# Side-chain changes in a minibinder against a bS18 alanine N-acetyltransferase

Target sequence: MRFIDLPFVMKNEKAAYSHPWSEGNFRTSLKANDSCQLLQLDGVTVGHGILSAGAGEAHVLNLCVHPDYQGQGLGKALLEHLIGEAKHRRARSLFLEVRASNHVAAALYAGLGFNEIGRRPGYYPLDGRRREDALVMGKELF

Starting binder sequence: RRLERLLAELSPSERRIALRGMARMPARAGEQVSSMDDLEDFFSAWSDEQLRQEIRQILRVYRAQQ

This is the structural model for those sequences.
Amino acid sequence: MRFIDLPFVMKNEKAAYSHPWSEGNFRTSLKANDSCQLLQLDGVTVGHGILSAGAGEAHVLNLCVHPDYQGQGLGKALLEHLIGEAKHRRARSLFLEVRASNHVAAALYAGLGFNEIGRRPGYYPLDGRRREDALVMGKELF
Amino acid sequence: RRLERLLAELSPSERRIALRGMARMPARAGEQVSSMDDLEDFFSAWSDEQLRQEIRQILRVYRAQQ
């Protein structure tokens, strides 16, 4: 991912999430030397993934597949690629957050060897002033 | 303010790094914050120990990248 890709990244991000990342958040990750990956089909950007790594740990910060392309195993393939990136950066553990209500994503992550290790109270916004907990999941890489 | 008090325990340079890292967390959750009060509200349900652990993790990652 490069700065020139951000318009397409933002289109996919806004289509996929009720509370999307801002363009500024993606710019911060690009400047921070995070692993910022595009998912492309026939040259069309249909998703993206953001990985940070340091101190023997890695974190999936953002994972997106455009709604029209979901349900085809692309999210799994993208996450498998990010697991490889985490190993390349010598992380021994990989972490992510997911909305506690997002049972589909949690099941996908469990199928890839992630386990629930905690919760972050009120981490995600809901409608209005309501908030939802994050499920924190972790995977050992070695 | 709990987050502000905990950050005040750090050196000025560590405080800036930790605050920048903590301020990124609402954005990761898809939320925009524009003030310290907004940031305190975001973390209002977190315990002091959870905040300290997150601060230590931010500083650990920063030092590893130096």
């Amino acid at each position: 991912m490069r700065f020139i890709d951000l318009p397409f990244v933002m289109k996919n991000e806004k289509a996929a999430y009720s509370h999307p990342w801002s363009e500024g958040n993606f710019r911060t990750s690009l400047k921070a030397n995070d692993s910022c990956q595009l998912l492309q089909l026939d040259g069309v950007t249909v998703g993206h993934g953001i990985l940070s790594a340091g101190a023997g740990e890695a974190h999936v910060l953002n994972l997106c597949v455009h709604p029209d392309y979901q349900g085809q195993g692309l999210g799994k393939a993208l996450l498998e690629h990010l697991i490889g990136e985490a190993k390349h950066r010598r992380a021994r553990s990989l972490f992510l957050e997911v909305r506690a209500s997002n049972h589909v994503a949690a099941a996908l992550y469990a199928g890839l060897g992630f386990n629930e290790i905690g919760r972050r109270p009120g981490y995600y916004p809901l409608d209005g002033r309501r908030r939802e907990d994050a499920l924190v999941m972790g995977k050992e890489l070695f | 303010r709990r987050l502000e008090r905990l950050l005040a325990e750090l050196s000025p340079s560590e405080r800036r790094i930790a605050l920048r890292g903590m301020a990124r967390m609402p954005a990761r959750a898809g939320e925009q914050v524009s003030s310290m009060d907004d940031l305190e509200d975001f973390f209002s349900a977190w315990s002091d120990e959870q905040l300290r652990q997150e601060i230590r993790q931010i500083l650990r990652v920063y030092r590893a990248q130096q």

The target is [ribosomal protein bS18]-alanine N-acetyltransferase from unclassified Gammaproteobacteria, and the binder is a 66-residue helical miniprotein. The site on the target spans a loop and helix from His19 to Asp34, a stretch from Ala53 to Leu61, and a segment from Arg119 to Pro125 together with Arg131. It mixes aromatic rings and prolines with charged side chains.

All structures and outcomes here come from computed models of the complex, and none is measured. Each round mutates the best design so far, beginning with a design that cannot be placed reliably on the target.

## Round 1: Glu31Gln and Gln57Lys

Glu31Gln in a binder loop and Gln57Lys in helix 4 leave predicted binding about the same. Both shift the binder's charge toward positive, but its placement stays uncertain, and neither is kept.

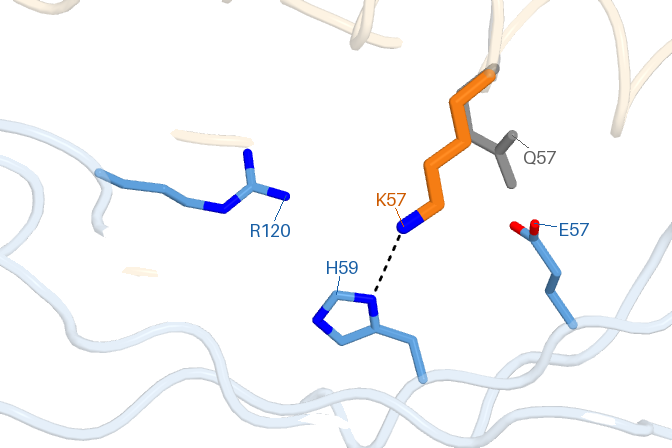
Gln57Lys near target Glu57, His59 and Arg120, with the old side chain in gray, the new one in orange and target residues in blue. In every panel, a dashed line is a polar contact in that particular model; the description keeps to bonds found in a majority of the models.

## Round 2: Gln50Asn and Arg60Glu

With Gln50Asn and Arg60Glu, both in helix 4, the design is predicted to bind worse. One shortens an amide side chain and the other reverses a charge, but there are no dependable contacts to explain the decline. Both are dropped.

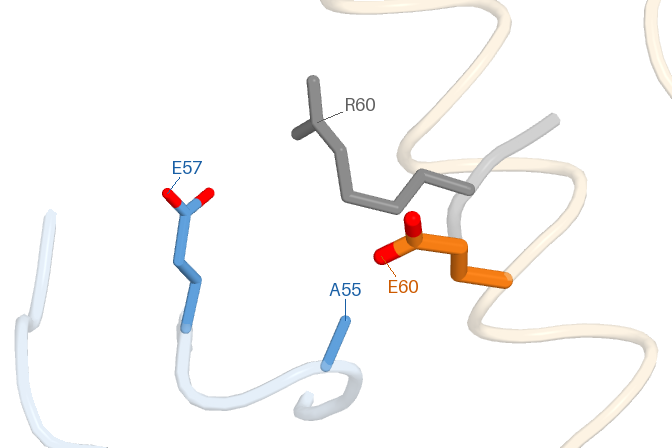
Arg60Glu beside target Ala55 and Glu57.

## Round 3: Gln50Phe and Gln57Arg

Gln50Phe and Gln57Arg together are predicted to diminish binding. Helix 4 gains an aromatic ring and a positive charge, yet the binder still finds no definite position, and the starting design stands.

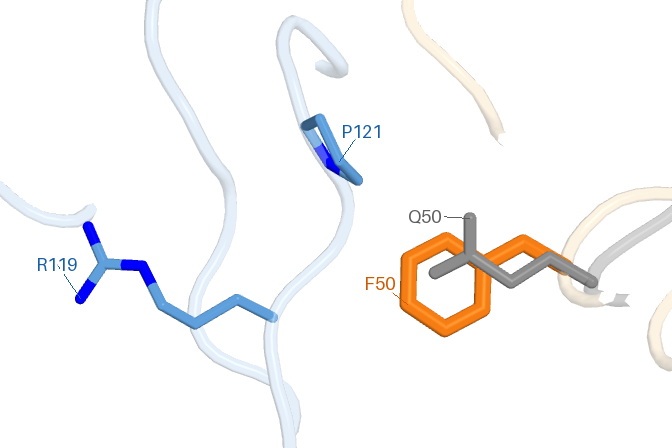
Gln50Phe with target Arg119 and Pro121.

## Round 4: Arg28Glu

The predicted effect of Arg28Glu, in helix 2, is neutral. Reversing this charge leaves the binding mode unresolved, and the mutation is set aside.

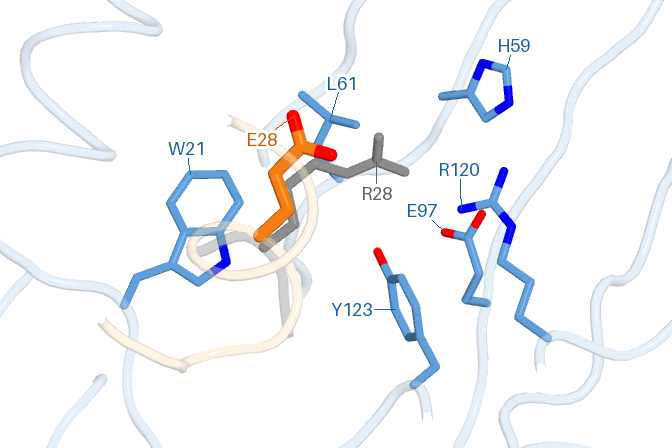
Arg28Glu among target residues including Trp21, Leu61, Glu97 and Arg120.

## Round 5: Ile55Met

Ile55Met makes little difference to predicted binding. It trades a branched hydrophobic side chain in helix 4 for a flexible one without settling the pose, and is not retained.

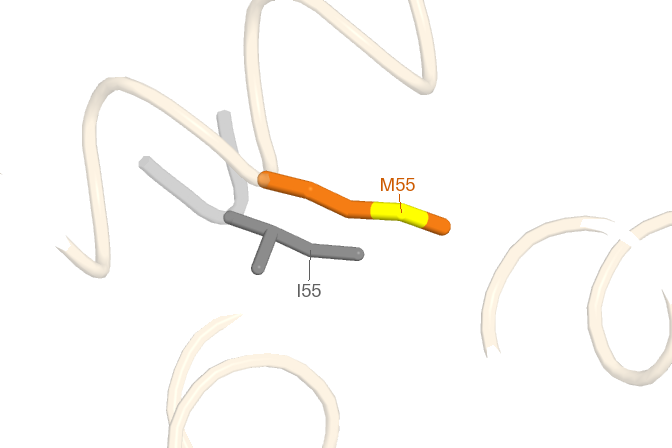
Ile55Met, with no target residue near enough to draw.

## Round 6: Gly30Tyr and Glu31Lys

The loop mutations Gly30Tyr and Glu31Lys have a negative predicted effect. They add bulk and reverse a charge, but the complex is too uncertain to show which matters. The pair is discarded.

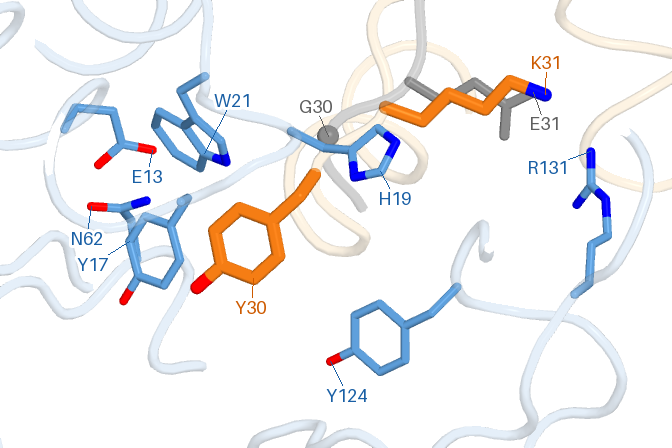
Gly30Tyr and Glu31Lys with target residues including His19, Trp21, Tyr124 and Arg131.

## Round 7: Glu31Gln

On its own, Glu31Gln leaves predicted binding essentially unchanged. As in round 1, removing this negative charge does not define a pose, so the binder keeps Glu31.

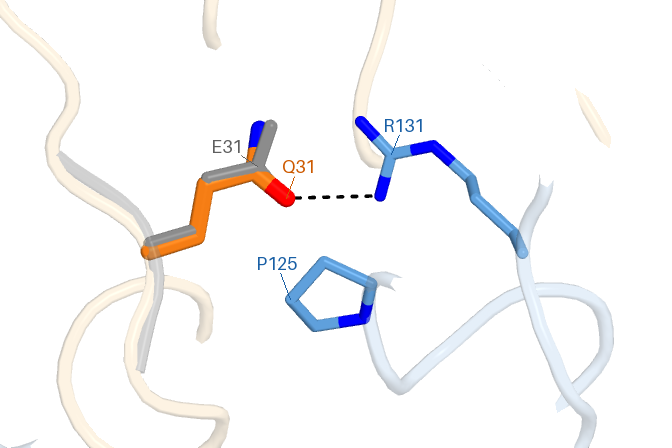
Glu31Gln near target Pro125 and Arg131.

## Round 8: Ala29Pro and Glu54Phe

A design carrying Ala29Pro in helix 2 and Glu54Phe in helix 4 is predicted to bind worse. Proline can distort a helix and phenylalanine removes a charge, but no trustworthy interface points to either cause. Neither is kept.

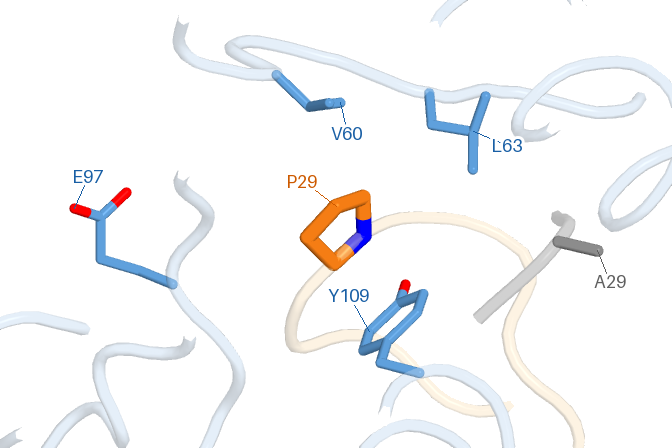
Ala29Pro, with the old binder laid onto the new pose, near target Val60, Leu63, Glu97 and Tyr109.

## Round 9: Ala45Glu

Ala45Glu is predicted to neither boost nor diminish binding. The added loop carboxylate leaves the binder's placement in doubt, and the starting design remains the best so far.

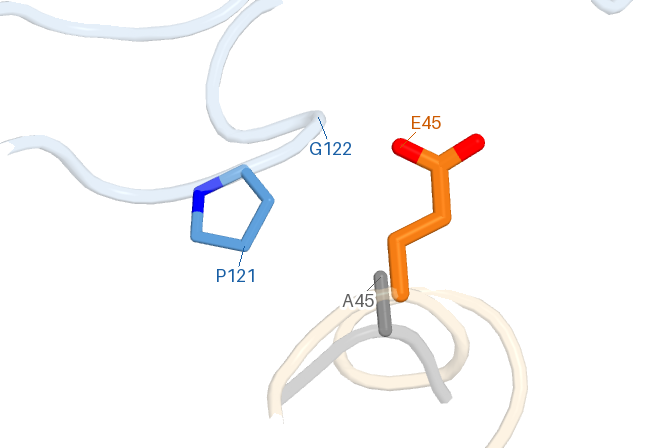
Ala45Glu beside target Pro121 and Gly122.

## Round 10: Arg28Trp

Arg28Trp is predicted to boost binding and is carried forward. The previously unplaced binder now adopts a defined pose, with its Trp28 lying against target Trp21 and Leu61 and making a backbone hydrogen bond to Trp21. Neither arginine nor glutamate achieved this, which suggests that this hydrophobic patch suits a broad aromatic ring better than a charge of either sign.

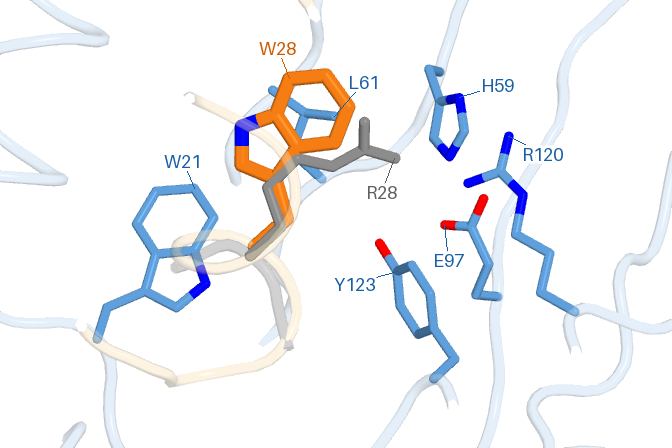
Arg28Trp among target residues including Trp21, His59, Leu61 and Tyr123.

## Round 11: Gly30Ser

The predicted effect of Gly30Ser is negative. Binder Gly30 only grazes target His19, Pro20 and Trp21, whereas serine rests against His19 and hydrogen-bonds to its backbone. These added contacts do not explain the loss. The loop may need glycine's small size or backbone freedom, which would also fit round 6, and Gly30 stays.

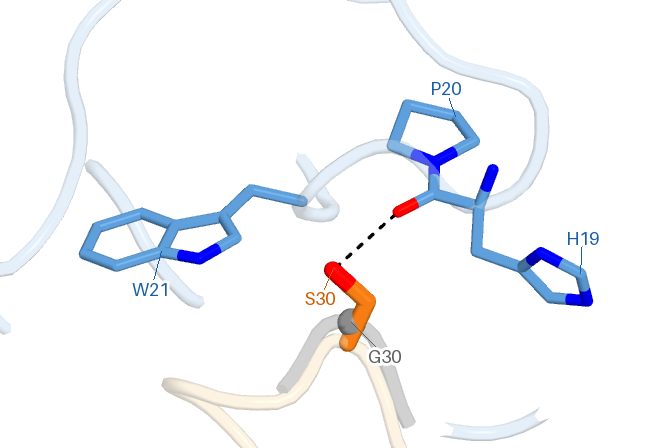
Gly30Ser with target His19, Pro20 and Trp21.

## Round 12: Arg24Pro and Glu54Tyr

With Arg24Pro and Glu54Tyr, the design is predicted to bind far worse. Beforehand, binder Arg24 in helix 2 forms a salt bridge with target Asp34, and binder Glu54 forms another with target Arg120. The variant lacks both charges and no longer docks convincingly. Proline may also disrupt the helix, but the causes cannot be separated, and both mutations are rejected.

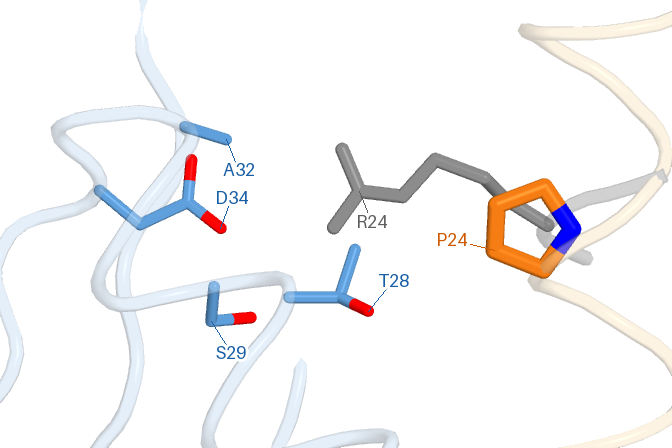
Arg24Pro, with the variant laid onto the earlier design's pose, near target Thr28, Ser29, Ala32 and Asp34.

## Round 13: Gln50Met

Gln50Met gives a design that is predicted to bind better and becomes the best so far. Binder Gln50 touches target Pro121 and hydrogen-bonds to the backbone of target Arg119. Methionine gives up that bond but keeps the proline contact, while binder Gln32 gains a hydrogen bond to target Asn25. A flexible, nonpolar chain plausibly fits the proline ring well. Asparagine and phenylalanine offer no clean comparison, since each came with another mutation in an unplaced binder.

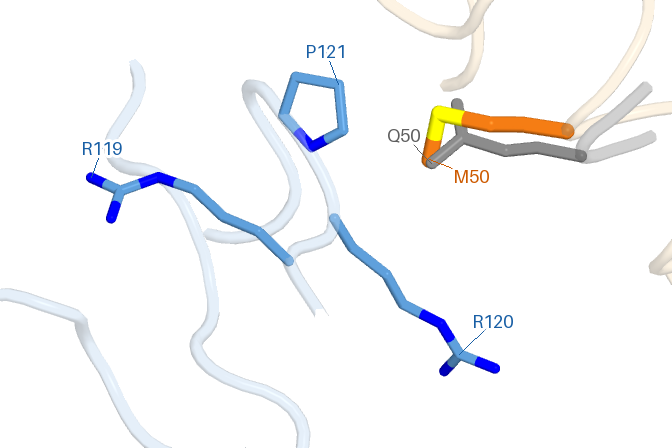
Gln50Met beside target Arg119, Arg120 and Pro121.

## Round 14: Trp28Thr and Ala29Tyr

Trp28Thr with Ala29Tyr is predicted to diminish binding sharply. In the best design so far, Trp28 sits against target Trp21 and Leu61, and binder Ala29 against target Tyr123 and Tyr124. The variant loses its defined pose and is dropped. Threonine is probably too small to replace the indole, and tyrosine may crowd the target's rings, though neither is tested alone.

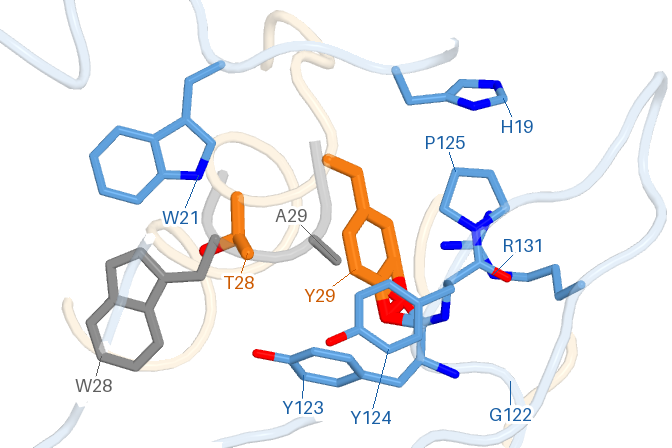
Trp28Thr and Ala29Tyr with target residues including Trp21, Tyr123, Tyr124 and Pro125.

## Round 15: Phe42Gln

Phe42Gln, in helix 3, has a strongly negative predicted effect. Binder Phe42 presses against target Tyr123, and with a polar amide in its place the complex becomes uncertain. Because this is a single mutation, it suggests that the ring is a major support of the interface, the binder's fold or both. Phe42 is retained.

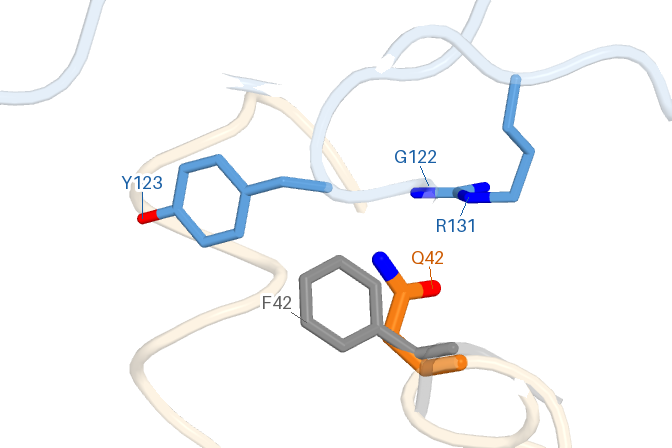
Phe42Gln near target Gly122, Tyr123 and Arg131.

## Round 16: Met25Leu and Glu31Val

Together, Met25Leu and Glu31Val are predicted to boost binding, and both are kept. In helix 2, Met25 only brushes target Arg120 and Tyr123, whereas leucine settles against Tyr123. In the binder loop, Glu31's salt bridge with target Arg131 gives way to valine contact with target Pro125. Target Asn25 also exchanges its hydrogen bond with binder Gln32 for a backbone hydrogen bond with binder Ala27. Closer nonpolar packing appears to outweigh the lost ion pair, although the credit belongs to the mutations jointly.

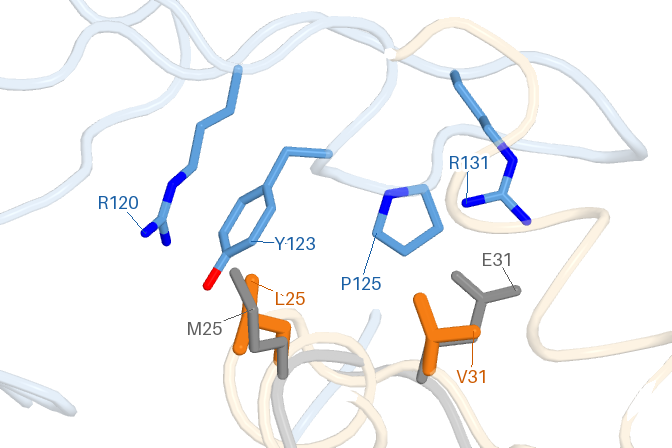
Met25Leu and Glu31Val with target Arg120, Tyr123, Pro125 and Arg131.

## Round 17: Ala29Val and Ala45Pro

The predicted effect of Ala29Val with Ala45Pro is positive, and the pair is carried forward. Binder Ala29 at this stage contacts only target Tyr123, while valine reaches Tyr124 and Pro125 as well. Binder position 45 meets target Pro121 both before and after. Valine may fill the space without tyrosine's bulk, and proline may stiffen its loop, but their separate contributions are unknown.

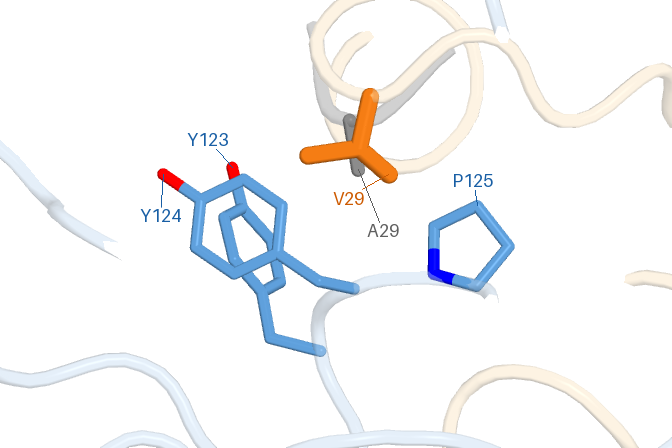
Ala29Val beside target Tyr123, Tyr124 and Pro125.

## Round 18: Arg60Asn

Arg60Asn is predicted to diminish binding. Binder Arg60 forms a salt bridge with target Glu57 and a hydrogen bond to the backbone of target Ala55, whereas asparagine makes no consistent contact. Reach and positive charge both seem useful here, in keeping with the Arg60Glu pair in round 2. Arg60 stays.

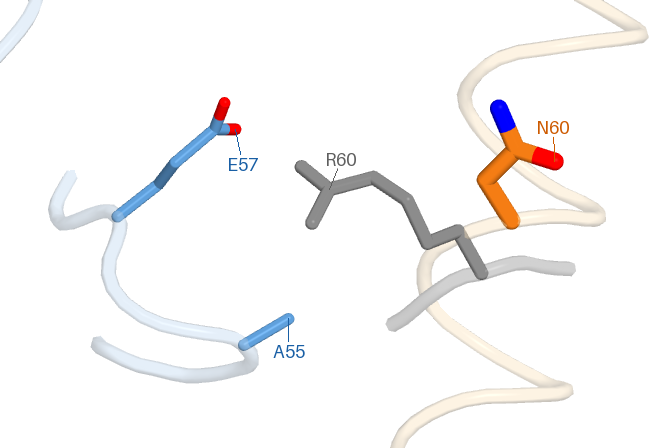
Arg60Asn with target Ala55 and Glu57.

## Round 19: Leu25Trp and Glu54Tyr

The variant with Leu25Trp and Glu54Tyr is predicted to bind far worse and is discarded. Binder Leu25 had packed against target Tyr123 and binder Glu54 had paired with target Arg120, but no reliable pose now remains. Tryptophan may be too large for leucine's space. Glu54Tyr also features in the steep decline of round 12, which implicates the salt bridge without isolating it.

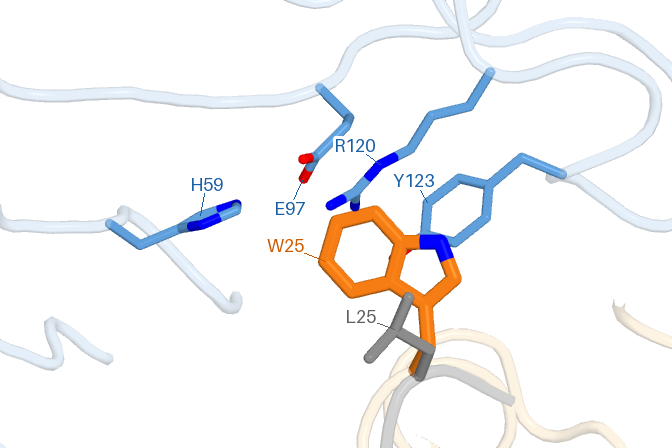
Leu25Trp, with the variant laid onto the earlier design's pose, near target His59, Glu97, Arg120 and Tyr123.

## The final design and what the target favors

The best design overall has this sequence: RRLERLLAELSPSERRIALRGMARLPAWVGVQVSSMDDLEDFFSPWSDEMLRQEIRQILRVYRAQQ

It carries Met25Leu, Arg28Trp, Ala29Val, Glu31Val, Ala45Pro and Gln50Met. It is predicted to bind far better than the starting design, with a confidently modelled interface.

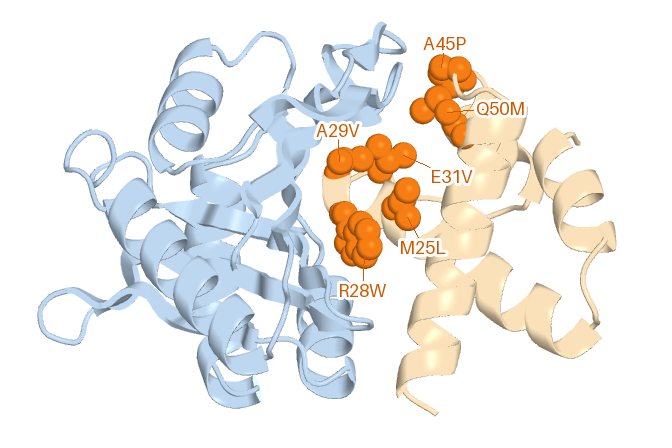
The whole final complex, with the target in pale blue, the binder in pale orange and side chains that differ from the start as orange spheres.

The predictions favor a hydrophobic center, anchored by tryptophan at binder position 28 against target Trp21 and Leu61. They also favor nonpolar coverage of the target's Pro121 to Pro125 segment. Binder Phe42 supplies an aromatic ring against target Tyr123, and the moderately sized binder residues Leu25, Val29 and Val31 together cover target Tyr123 to Pro125. Binder Pro45, Trp46 and Met50 gather around target Pro121.

Around this center, the models favor complementary charges on helix 4, with binder Arg60 facing target Glu57 and, on less direct evidence, binder Glu54 facing target Arg120. Binder Gln57 adds a hydrogen bond to target Glu57, and binder Arg24 ends up resting against target Thr28.

The predictions argue against charged or small polar residues at binder position 28, glutamine at 42, serine in place of Gly30 and a short neutral side chain at 60. Large aromatics at 25, 29 or 54 and prolines in helix 2 also look unfavorable, though each appears only alongside another mutation. On this surface, well-fitted nonpolar contact can be worth giving up a hydrogen bond or salt bridge, and an extra hydrogen bond does not guarantee better predicted binding.